# Fitting an antibody to a bacterial DUF2218 protein

A histidine sits just past the end of a helix, where both chains of an antibody Fv reach it. It belongs to our target, a bacterial DUF2218 domain-containing protein, of which this sequence may be just one domain. Every structure and outcome here is computed rather than measured.

Target: MECFLADVKTEHAGSYLKQLCRHWGHKFPVEFTDEHGKIELPTATCVLDASAAALAVGLTVQDGGDAERMKQVVAEHLQRFGFRETLVFDWRAA

Starting Fv: VH: EVQLAESGGGLVQPGGSLRLSCAASGFTGKFVDDHWVRQVTGNGLEWVSTIDFLDRIAYSDSVKGRFTVSRENAKNALFLQINGLRAGDTAVYYCAREQNGYDNAMGLWGRGTLVTVSS VL: DIQMTQSPSSLSASLGDRVTITCRASQTISDYLNWYQQKPGKAPKLLIYGASSLAIGVPSRFSGSGSGTDFTLTISSLQPEDFATYYCQQSFSGLRLTFGQGTRLEIK

Backbone model:
């Protein structure tokens, strides 16, 4: 099981958290508030924490899961929601 | 802007086959939900198939086993292979794609392509 | 599959009328319900997503409400361009989607 973290600088973290959680809430188990989200994807768990200045993204990928694909899936969805700015995902192992 | 365009419809005999194509122009991203929806003249919309952002596929029961959806992301193209065609498959076939910011609702639609199965 | 039942199947109304169309799901779908408008010979157009949120460019006379199993689309003051067929569609099942049978709105 591999864990990855990214701290994404943005003033719109809450909006992106809500959009992602709503976007996937009909497909997967999701629970969220204005500041915290947890999404159970097929081979990964995505955790989101919003602050005024950043969106903290945690991604836990199950053994046999495609970690690079799952990072791209999460990052590209968030970038689509944040189309008015460039989001930087500096993923690091946890 | 993003536009969808279907092609490949036409007149076919019962039991025949067609391959429908949907070309997307403009940037749509890699991880999107795509759908086929059909409409018999004078009738309502009927969902046919979905291929989602993780390439998971579902079919309506009326077409399962006869239709195959596929996607070539490098070409921004969606396909529907329709085999074993019956009179009840005569319809306009639409491709539809989720639109950003709408809870992945079908915000993008092509103009449709007509499939006619001769009697 | 989740059945979506619209009522009425057709409706005649005059310009300026308030129009209400209902949609019932066979099981709870939370608020994962979309509304589409379709004019003859045209592709459907998304009006409302998430039961109550208007798509960009949709006039404010359109509104949606509901959660669970019972949903409504309302046009507060009917305009000539609103004569069309309206469909609800559930997106709760994720991969397997279902449309209502449609409601045809005609000029009286």
């Amino acid at each position: 099981m591999e864990c990855f973290l990214a701290d994404v600088k943005t003033e719109h973290a809450g909006s992106y958290l809500k959009q992602l959680c709503r976007h996937w809430g009909h497909k997967f188990p999701v629970e969220f508030t204005d500041e915290h989200g947890k999404i159970e994807l097929p081979t990964a768990t995505c955790v989101l924490d919003a602050s005024a200045a950043a969106l903290a993204v945690g991604l836990t990928v199950q053994d046999g899961g495609d970690a690079e694909r799952m990072k791209q899936v999460v990052a590209e969805h968030l970038q689509r929601f944040g189309f008015r700015e460039t989001l930087v995902f500096d993923w690091r192992a946890a | 802007e993003v536009q969808l365009a279907e092609s490949g419809g036409g007149l076919v005999q019962p039991g025949g086959s067609l391959r429908l194509s949907c070309a997307a122009s403009g940037f749509t991203g890699k991880f999107v939900d795509d759908h086929w929806v059909r409409q018999v003249t004078g009738n309502g919309l009927e969902w046919v198939s979905t291929i989602d952002f993780l390439d998971r596929i579902a079919y309506s029961d009326s077409v399962k086993g006869r239709f195959t959806v596929s996607r070539e992301n490098a070409k921004n193209a969606l396909f529907l292979q329709i085999n074993g065609l019956r009179a009840g498959d005569t319809a306009v076939y639409y491709c539809a794609r989720e639109q950003n910011g709408y809870d992945n609702a079908m915000g993008l639609w092509g103009r449709g392509t007509l499939v006619t199965v001769s009697s | 599959d989740i059945q979506m039942t619209q009522s009425p199947s057709s409706l005649s109304a005059s310009l300026g009328d308030r129009v209400t169309i209902t949609c019932r799901a066979s099981q709870t779908i939370s608020d994962y319900l979309n509304w589409y408008q379709q004019k003859p010979g045209k592709a459907p157009k998304l009006l409302i997503y998430g039961a109550s949120s208007l798509a960009i460019g949709v006039p404010s006379r359109f509104s949606g409400s509901g959660s669970g199993t019972d949903f409504t689309l309302t046009i507060s003051s009917l305009q000539p361009e609103d004569f069309a067929t309206y469909y609800c569609q559930q997106s709760f099942s994720g991969l397997r989607l279902t449309f209502g049978q449609g409601t045809r709105l005609e000029i009286k």

That histidine is H26, in a loop with K27 and F28, near the helical stretches R22 to G25 and R69 to F81. Target residues appear bare, while antibody residues carry VH or VL and are numbered sequentially along each chain. Each mutant is made from the best design so far, the incumbent, and compared with it.

## 1. VH N100S and N104H, VL S91Y

VH N100 hydrogen-bonds to the R80 backbone, while VH N104 and the VL S91 backbone bond to H26. Can you help me work out how these changes affect recognition?

Predicted recognition looks essentially the same, so the incumbent stays. The serine scarcely reaches R80, but the histidine lies against H23, H26 and K27, and the tyrosine against H26. Gains and losses may cancel.

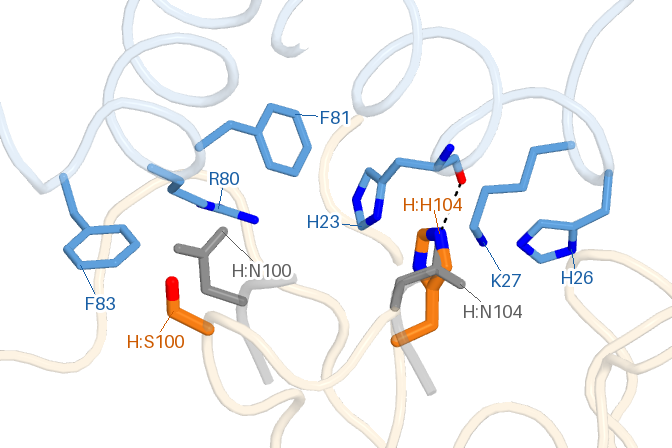
VH N104H and N100S near H23, H26, K27 and R80, with old side chains gray, new ones orange and target residues blue. Dashes in these pictures mark polar contacts in a single prediction; only those that persist from model to model count as bonds in the text.

## 2. VH T28V, F53S and R56Q, VL Y32K

VH F53 nestles among W24, K27, F28, V73 and H77. VH R56 rests on F28, VL Y32 rests on H26, and VH T28 has no lasting contact. In brief, what should we expect?

The changes are expected to diminish binding. The serine and glutamine only graze the target, and the lysine brings positive charge near R22. Emptying a largely hydrophobic patch and adding repulsion could both contribute.

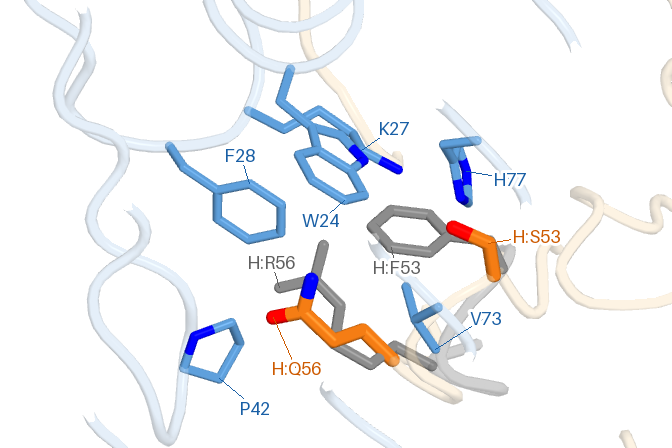
VH F53S and R56Q with W24, K27, F28, P42, V73 and H77.

## 3. VH K30G, F31H, D33Y and N100M

VH F31 lies along Q72, V73 and E76, which VH K30 brushes. VH D33 forms a salt bridge with K27, and VH N100 holds R80. What happens to the strength of the complex?

It weakens greatly in the prediction, which yields no reliable pose. Losing the charge opposite K27 is one plausible cause among several.

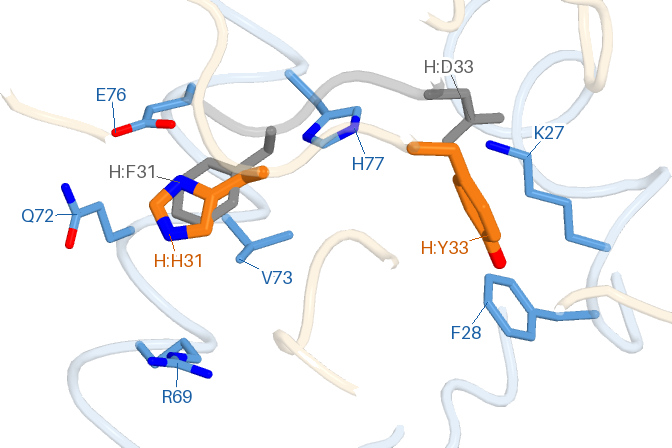
VH F31H and D33Y with K27, F28, Q72, V73 and E76.

## 4. VH F53Y and D103I, VL S91P

VH F53 occupies the patch by W24, VH D103 pairs with R22, and VL S91 bonds to H26 through its backbone. Do these changes raise, lower or preserve binding?

They lower predicted binding sharply, and no convincing complex emerges. The added hydroxyl may fit poorly, isoleucine cannot form a salt bridge, and proline constrains the backbone. We cannot separate these effects.

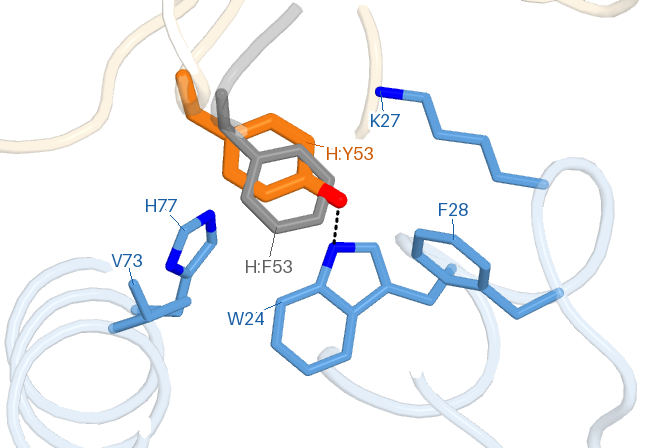
VH F53Y among W24, K27, F28, V73 and H77.

## 5. VH N100Q, VL S30R and F92G

VH N100 rests on R80 and bonds to its backbone. VL S30 makes no regular contact, and VL F92 skims H26. Is this a gain-of-affinity mutant?

Yes, predicted affinity improves, and this becomes the incumbent. The glutamine keeps the R80 contacts, and the glycine still only skims H26. The arginine reaches the G25 backbone, while VL Y32 gains a bond to the R22 backbone. These added hydrogen bonds may explain the gain.

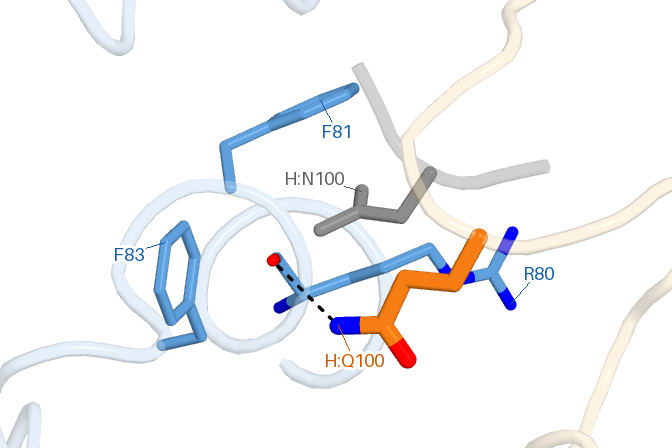
VH N100Q beside R80, F81 and F83.

## 6. VH K30H, D33W and D103V, VL D31W

The VH K30 backbone now bonds to R80, and VH D103 to H23. VH D33 pairs with K27, and VL D31 with R22. Are these changes likely to strengthen binding?

No, they are predicted to weaken it severely, leaving no trustworthy pose. Hydrophobic side chains replace acids on a basic surface, probably depriving K27 and R22 of charge partners.

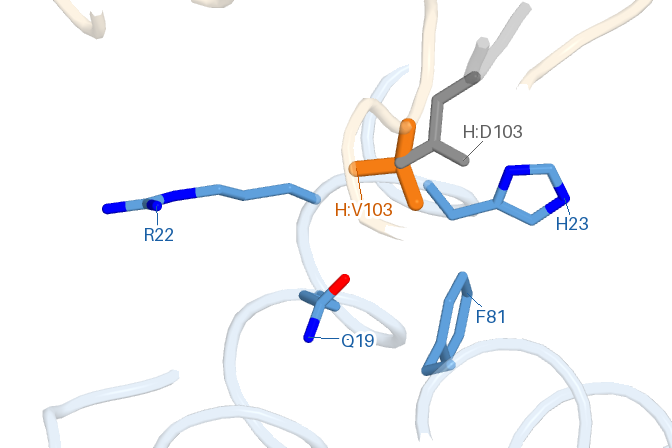
VH D103V near Q19, R22, H23 and F81.

## 7. VH D33W, VL Y32I

VH D33 bridges to K27, while VL Y32 lies over R22, G25 and H26 and bonds to the R22 backbone. How do you suppose recognition responds?

Predicted recognition suffers badly, and the Fv finds no dependable placement. Tryptophan cannot balance the lysine's charge, and isoleucine offers neither ring nor hydroxyl. Either loss could matter.

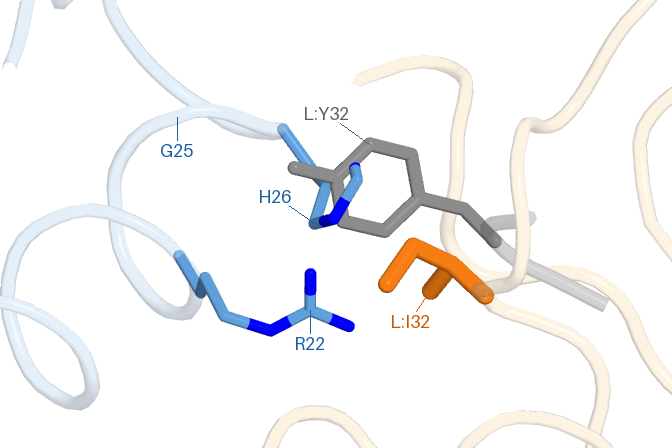
VL Y32I beside R22, G25 and H26.

## 8. VH F31A and D33G

Here the ring lying along Q72, V73 and E76 and the acid facing K27 both give way to very small residues. What is the expected effect?

Binding is expected to diminish greatly. The Fv adopts a different pose, in which neither new residue keeps hold of the target. This suggests that at least one of the original side chains helps position the antibody.

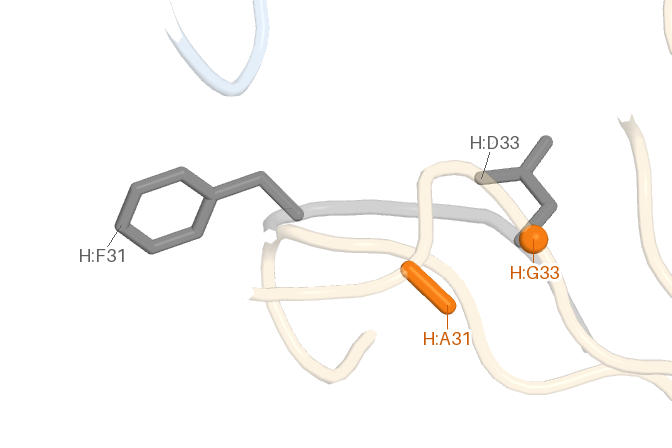
VH F31A and D33G, with the earlier binder laid onto the new pose and no target residue near enough to draw.

## 9. VH D55E, VL Y32F

VH D55 forms a salt bridge with R69, and VL Y32 bonds to the R22 backbone. What do these conservative changes do to the complex?

They weaken it in the prediction. The glutamate hardly meets R69, so the same charge on a longer chain apparently fits less well. The phenylalanine keeps only H26, suggesting that the tyrosine's hydroxyl helps seat the ring.

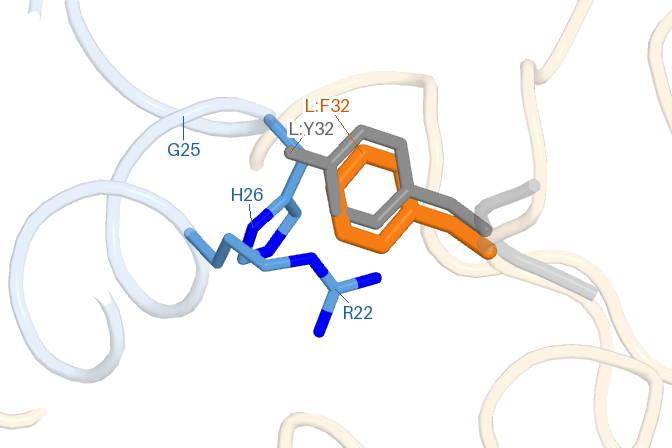
VL Y32F with R22, G25 and H26.

## 10. VH V32A, VL Y32Q

VH V32 makes glancing contact with R80, while VL Y32 spans R22, G25 and H26. Does binding rise, fall or hold?

Predicted binding falls. The alanine likewise just brushes R80. The glutamine bonds to H26 but gives up R22 and G25, so a hydrogen bond alone seems a poor substitute for the tyrosine's broad contact.

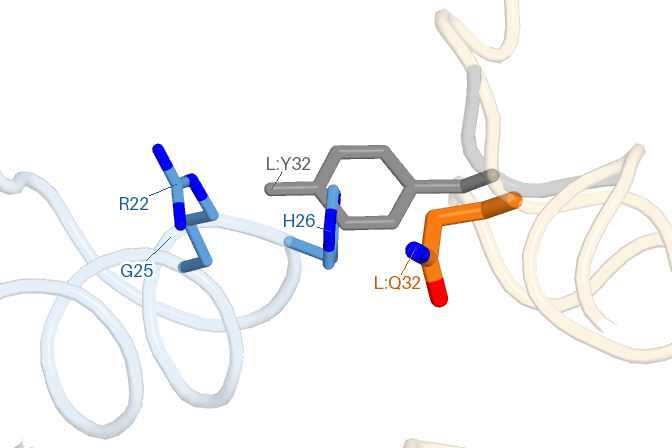
VL Y32Q next to R22, G25 and H26.

## 11. VH D55E, VL G92S and G94R

VH D55 pairs with R69, and both VL glycines lie at the fringe of H26. Do we gain affinity?

No, predicted affinity drops steeply. The glutamate again loses the salt bridge, and the serine adds little. The arginine presses against K27, where like charges may repel. Replacing glycines could also strain the loop.

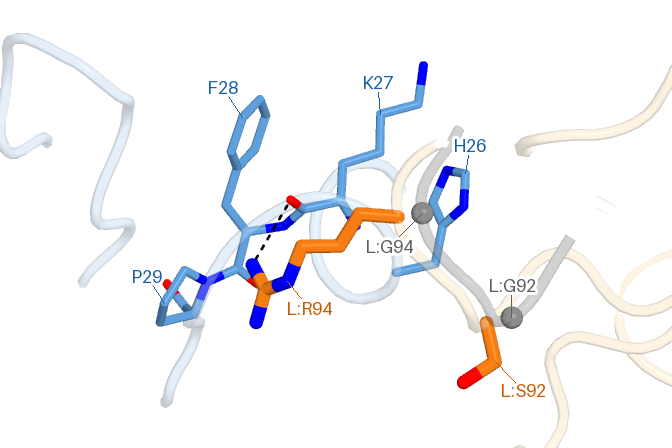
VL G94R and G92S near H26, K27, F28 and P29.

## 12. VH E98D, VL D31F

In the incumbent, VH E98 hydrogen-bonds to H23 and VL D31 forms a salt bridge with R22. Is stronger binding likely?

No, the prediction is weaker binding. The shorter aspartate loses touch with the target, and the phenylalanine lies against R22 without balancing its charge. Both reach and charge may count here.

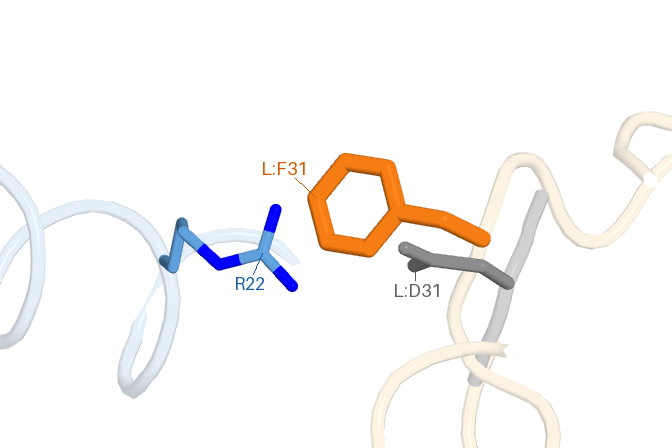
VL D31F beside R22.

## 13. VH G29D and G101I

VH G29 is only just in touch with E76, and VH G101 has no persistent contact. What would you say this pair does for recognition?

Predicted recognition improves, giving a new incumbent. The aspartate forms a salt bridge with R80, and VH Q100 shifts its backbone-directed bond from R80 to H77. The new charge pair is an appealing explanation, although the isoleucine, still without a steady contact, might shape its loop.

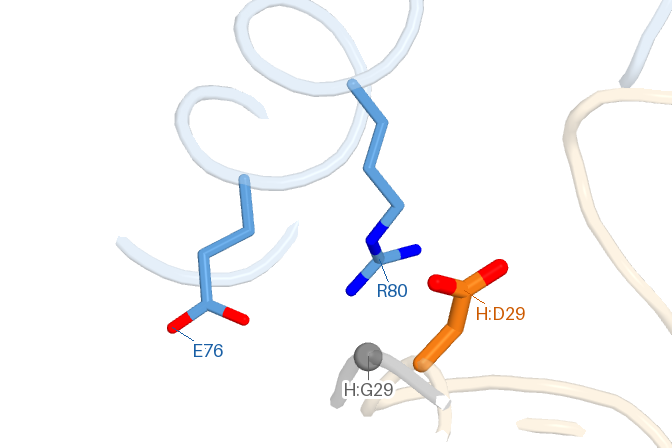
VH G29D with E76 and R80.

## 14. VH V32Y, VL S91D, S93R and L95E

VH V32 grazes R80, and VL L95 grazes K27. VL S91 bonds to H26 through its backbone, while VL S93 has no stable contact. Your short answer on binding?

The changes are expected to enhance it, and this mutant takes over as incumbent. The tyrosine settles against R80, and the aspartate keeps the backbone bond. The arginine and glutamate only brush H26 and K27. Better packing and added acids near a basic loop may both help, even though VH D29 now sits close to the like-charged E76.

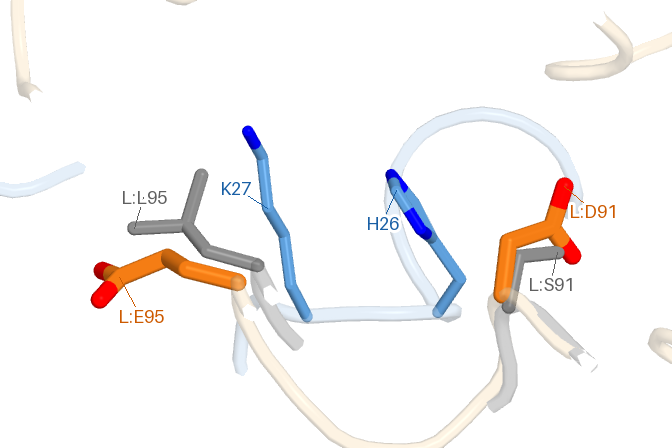
VL S91D and L95E near H26 and K27.

## 15. VH D33P and D103W

VH D33 pairs with K27, while VH D103 pairs with R22 and bonds to H23 through its backbone. What becomes of the complex's strength?

It is predicted to fall drastically, with no credible pose. Neither replacement can form a salt bridge, and both may also disturb the local shape.

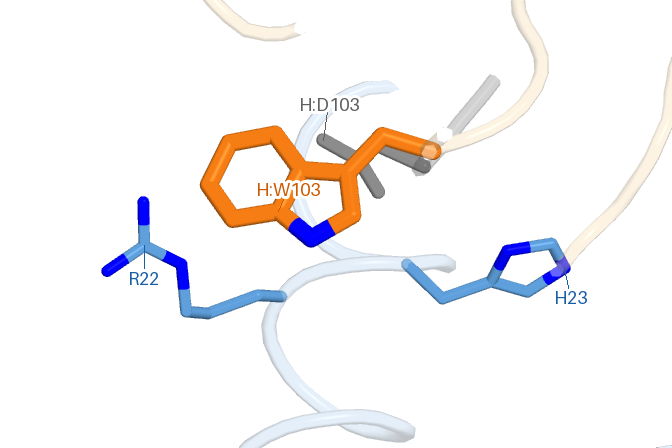
VH D103W beside R22 and H23.

## 16. VH F31W, VL D91N

VH F31 now lies along R69, Q72, V73 and E76, and the VL D91 backbone bonds to H26. Is binding raised, lowered or preserved?

Predicted binding is much lower. Yet the tryptophan keeps those neighbours, reaches H77 and hydrogen-bonds to E76, and the asparagine keeps the H26 bond. VH Y32 does lose its packing against R80, but the contacts do not clearly explain so large a drop.

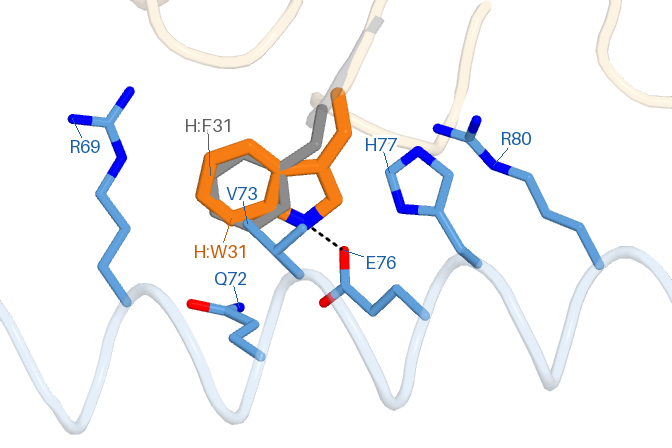
VH F31W with R69, Q72, V73, E76, H77 and R80.

## 17. VH Y32N, F53L, L54T and Q100E

VH Y32 rests on R80, VH F53 fills the patch by W24, and VH L54 touches P42 and M70. VH Q100 sits among H23, H77, R80 and F81, bonding to R80 and the H77 backbone. Does affinity improve?

No, predicted affinity is greatly reduced, and no pose is reliable. Smaller side chains probably sacrifice packing, and glutamate cannot donate a hydrogen bond as glutamine does.

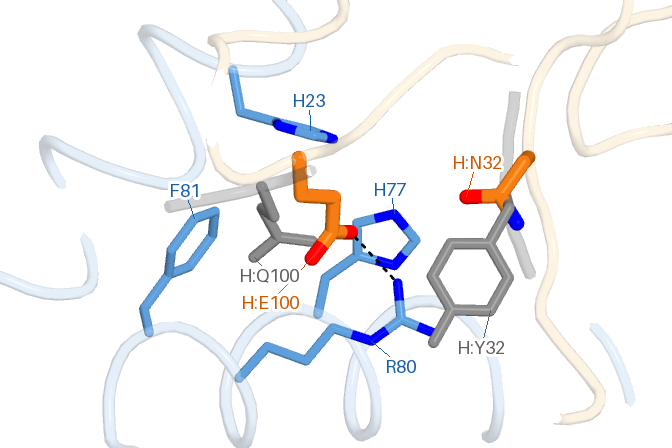
VH Q100E and Y32N near H23, H77, R80 and F81.

## What does this target want?

The best design is mutant 14, predicted to bind far better than the start and with a confidently modelled interface. It carries VH G29D, V32Y, N100Q and G101I, with VL S30R, S91D, F92G, S93R and L95E.

Final Fv: VH: EVQLAESGGGLVQPGGSLRLSCAASGFTDKFYDDHWVRQVTGNGLEWVSTIDFLDRIAYSDSVKGRFTVSRENAKNALFLQINGLRAGDTAVYYCAREQQIYDNAMGLWGRGTLVTVSS VL: DIQMTQSPSSLSASLGDRVTITCRASQTIRDYLNWYQQKPGKAPKLLIYGASSLAIGVPSRFSGSGSGTDFTLTISSLQPEDFATYYCQQDGRGERLTFGQGTRLEIK

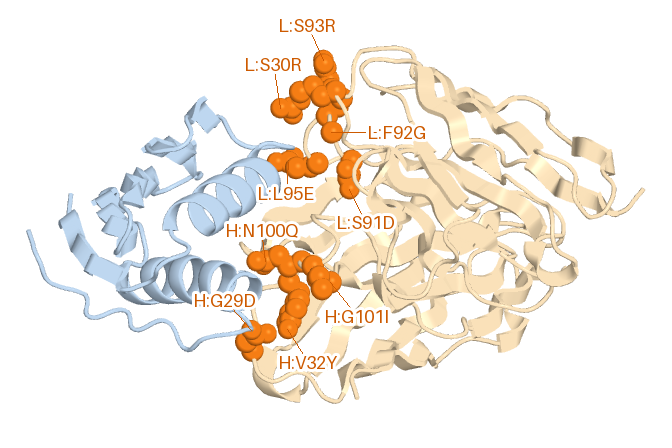
The final complex, with the target pale blue, the binder pale orange and side chains that differ from the start as orange spheres.

Every mutant combines changes, so lessons about single positions remain inferences. The predictions favor acids facing the target's basic residues: VH D33 and D52 at K27, VH D103 and VL D31 at R22, VH D55 at R69, and VH D29 and E98 at R80.

Between these charges, they favor phenylalanine at VH 31 along the helix and at VH 53 against W24, F28, V73 and H77, with VH L54 against P42 and M70. Around R80, they favor the ring of VH Y32 and the amide of VH Q100. Near H26, they favor hydrogen bonds from VH N104 and the backbones of VL D91 and G94, with VL Y32 and R30 reaching the target's backbone.

They disfavor removing the acids opposite K27 and R22, or placing positive charge directly against those residues. Even close substitutes deserve caution: glutamate at VH 55, tryptophan at VH 31 and phenylalanine at VL 32 appear only in mutants predicted to bind less well.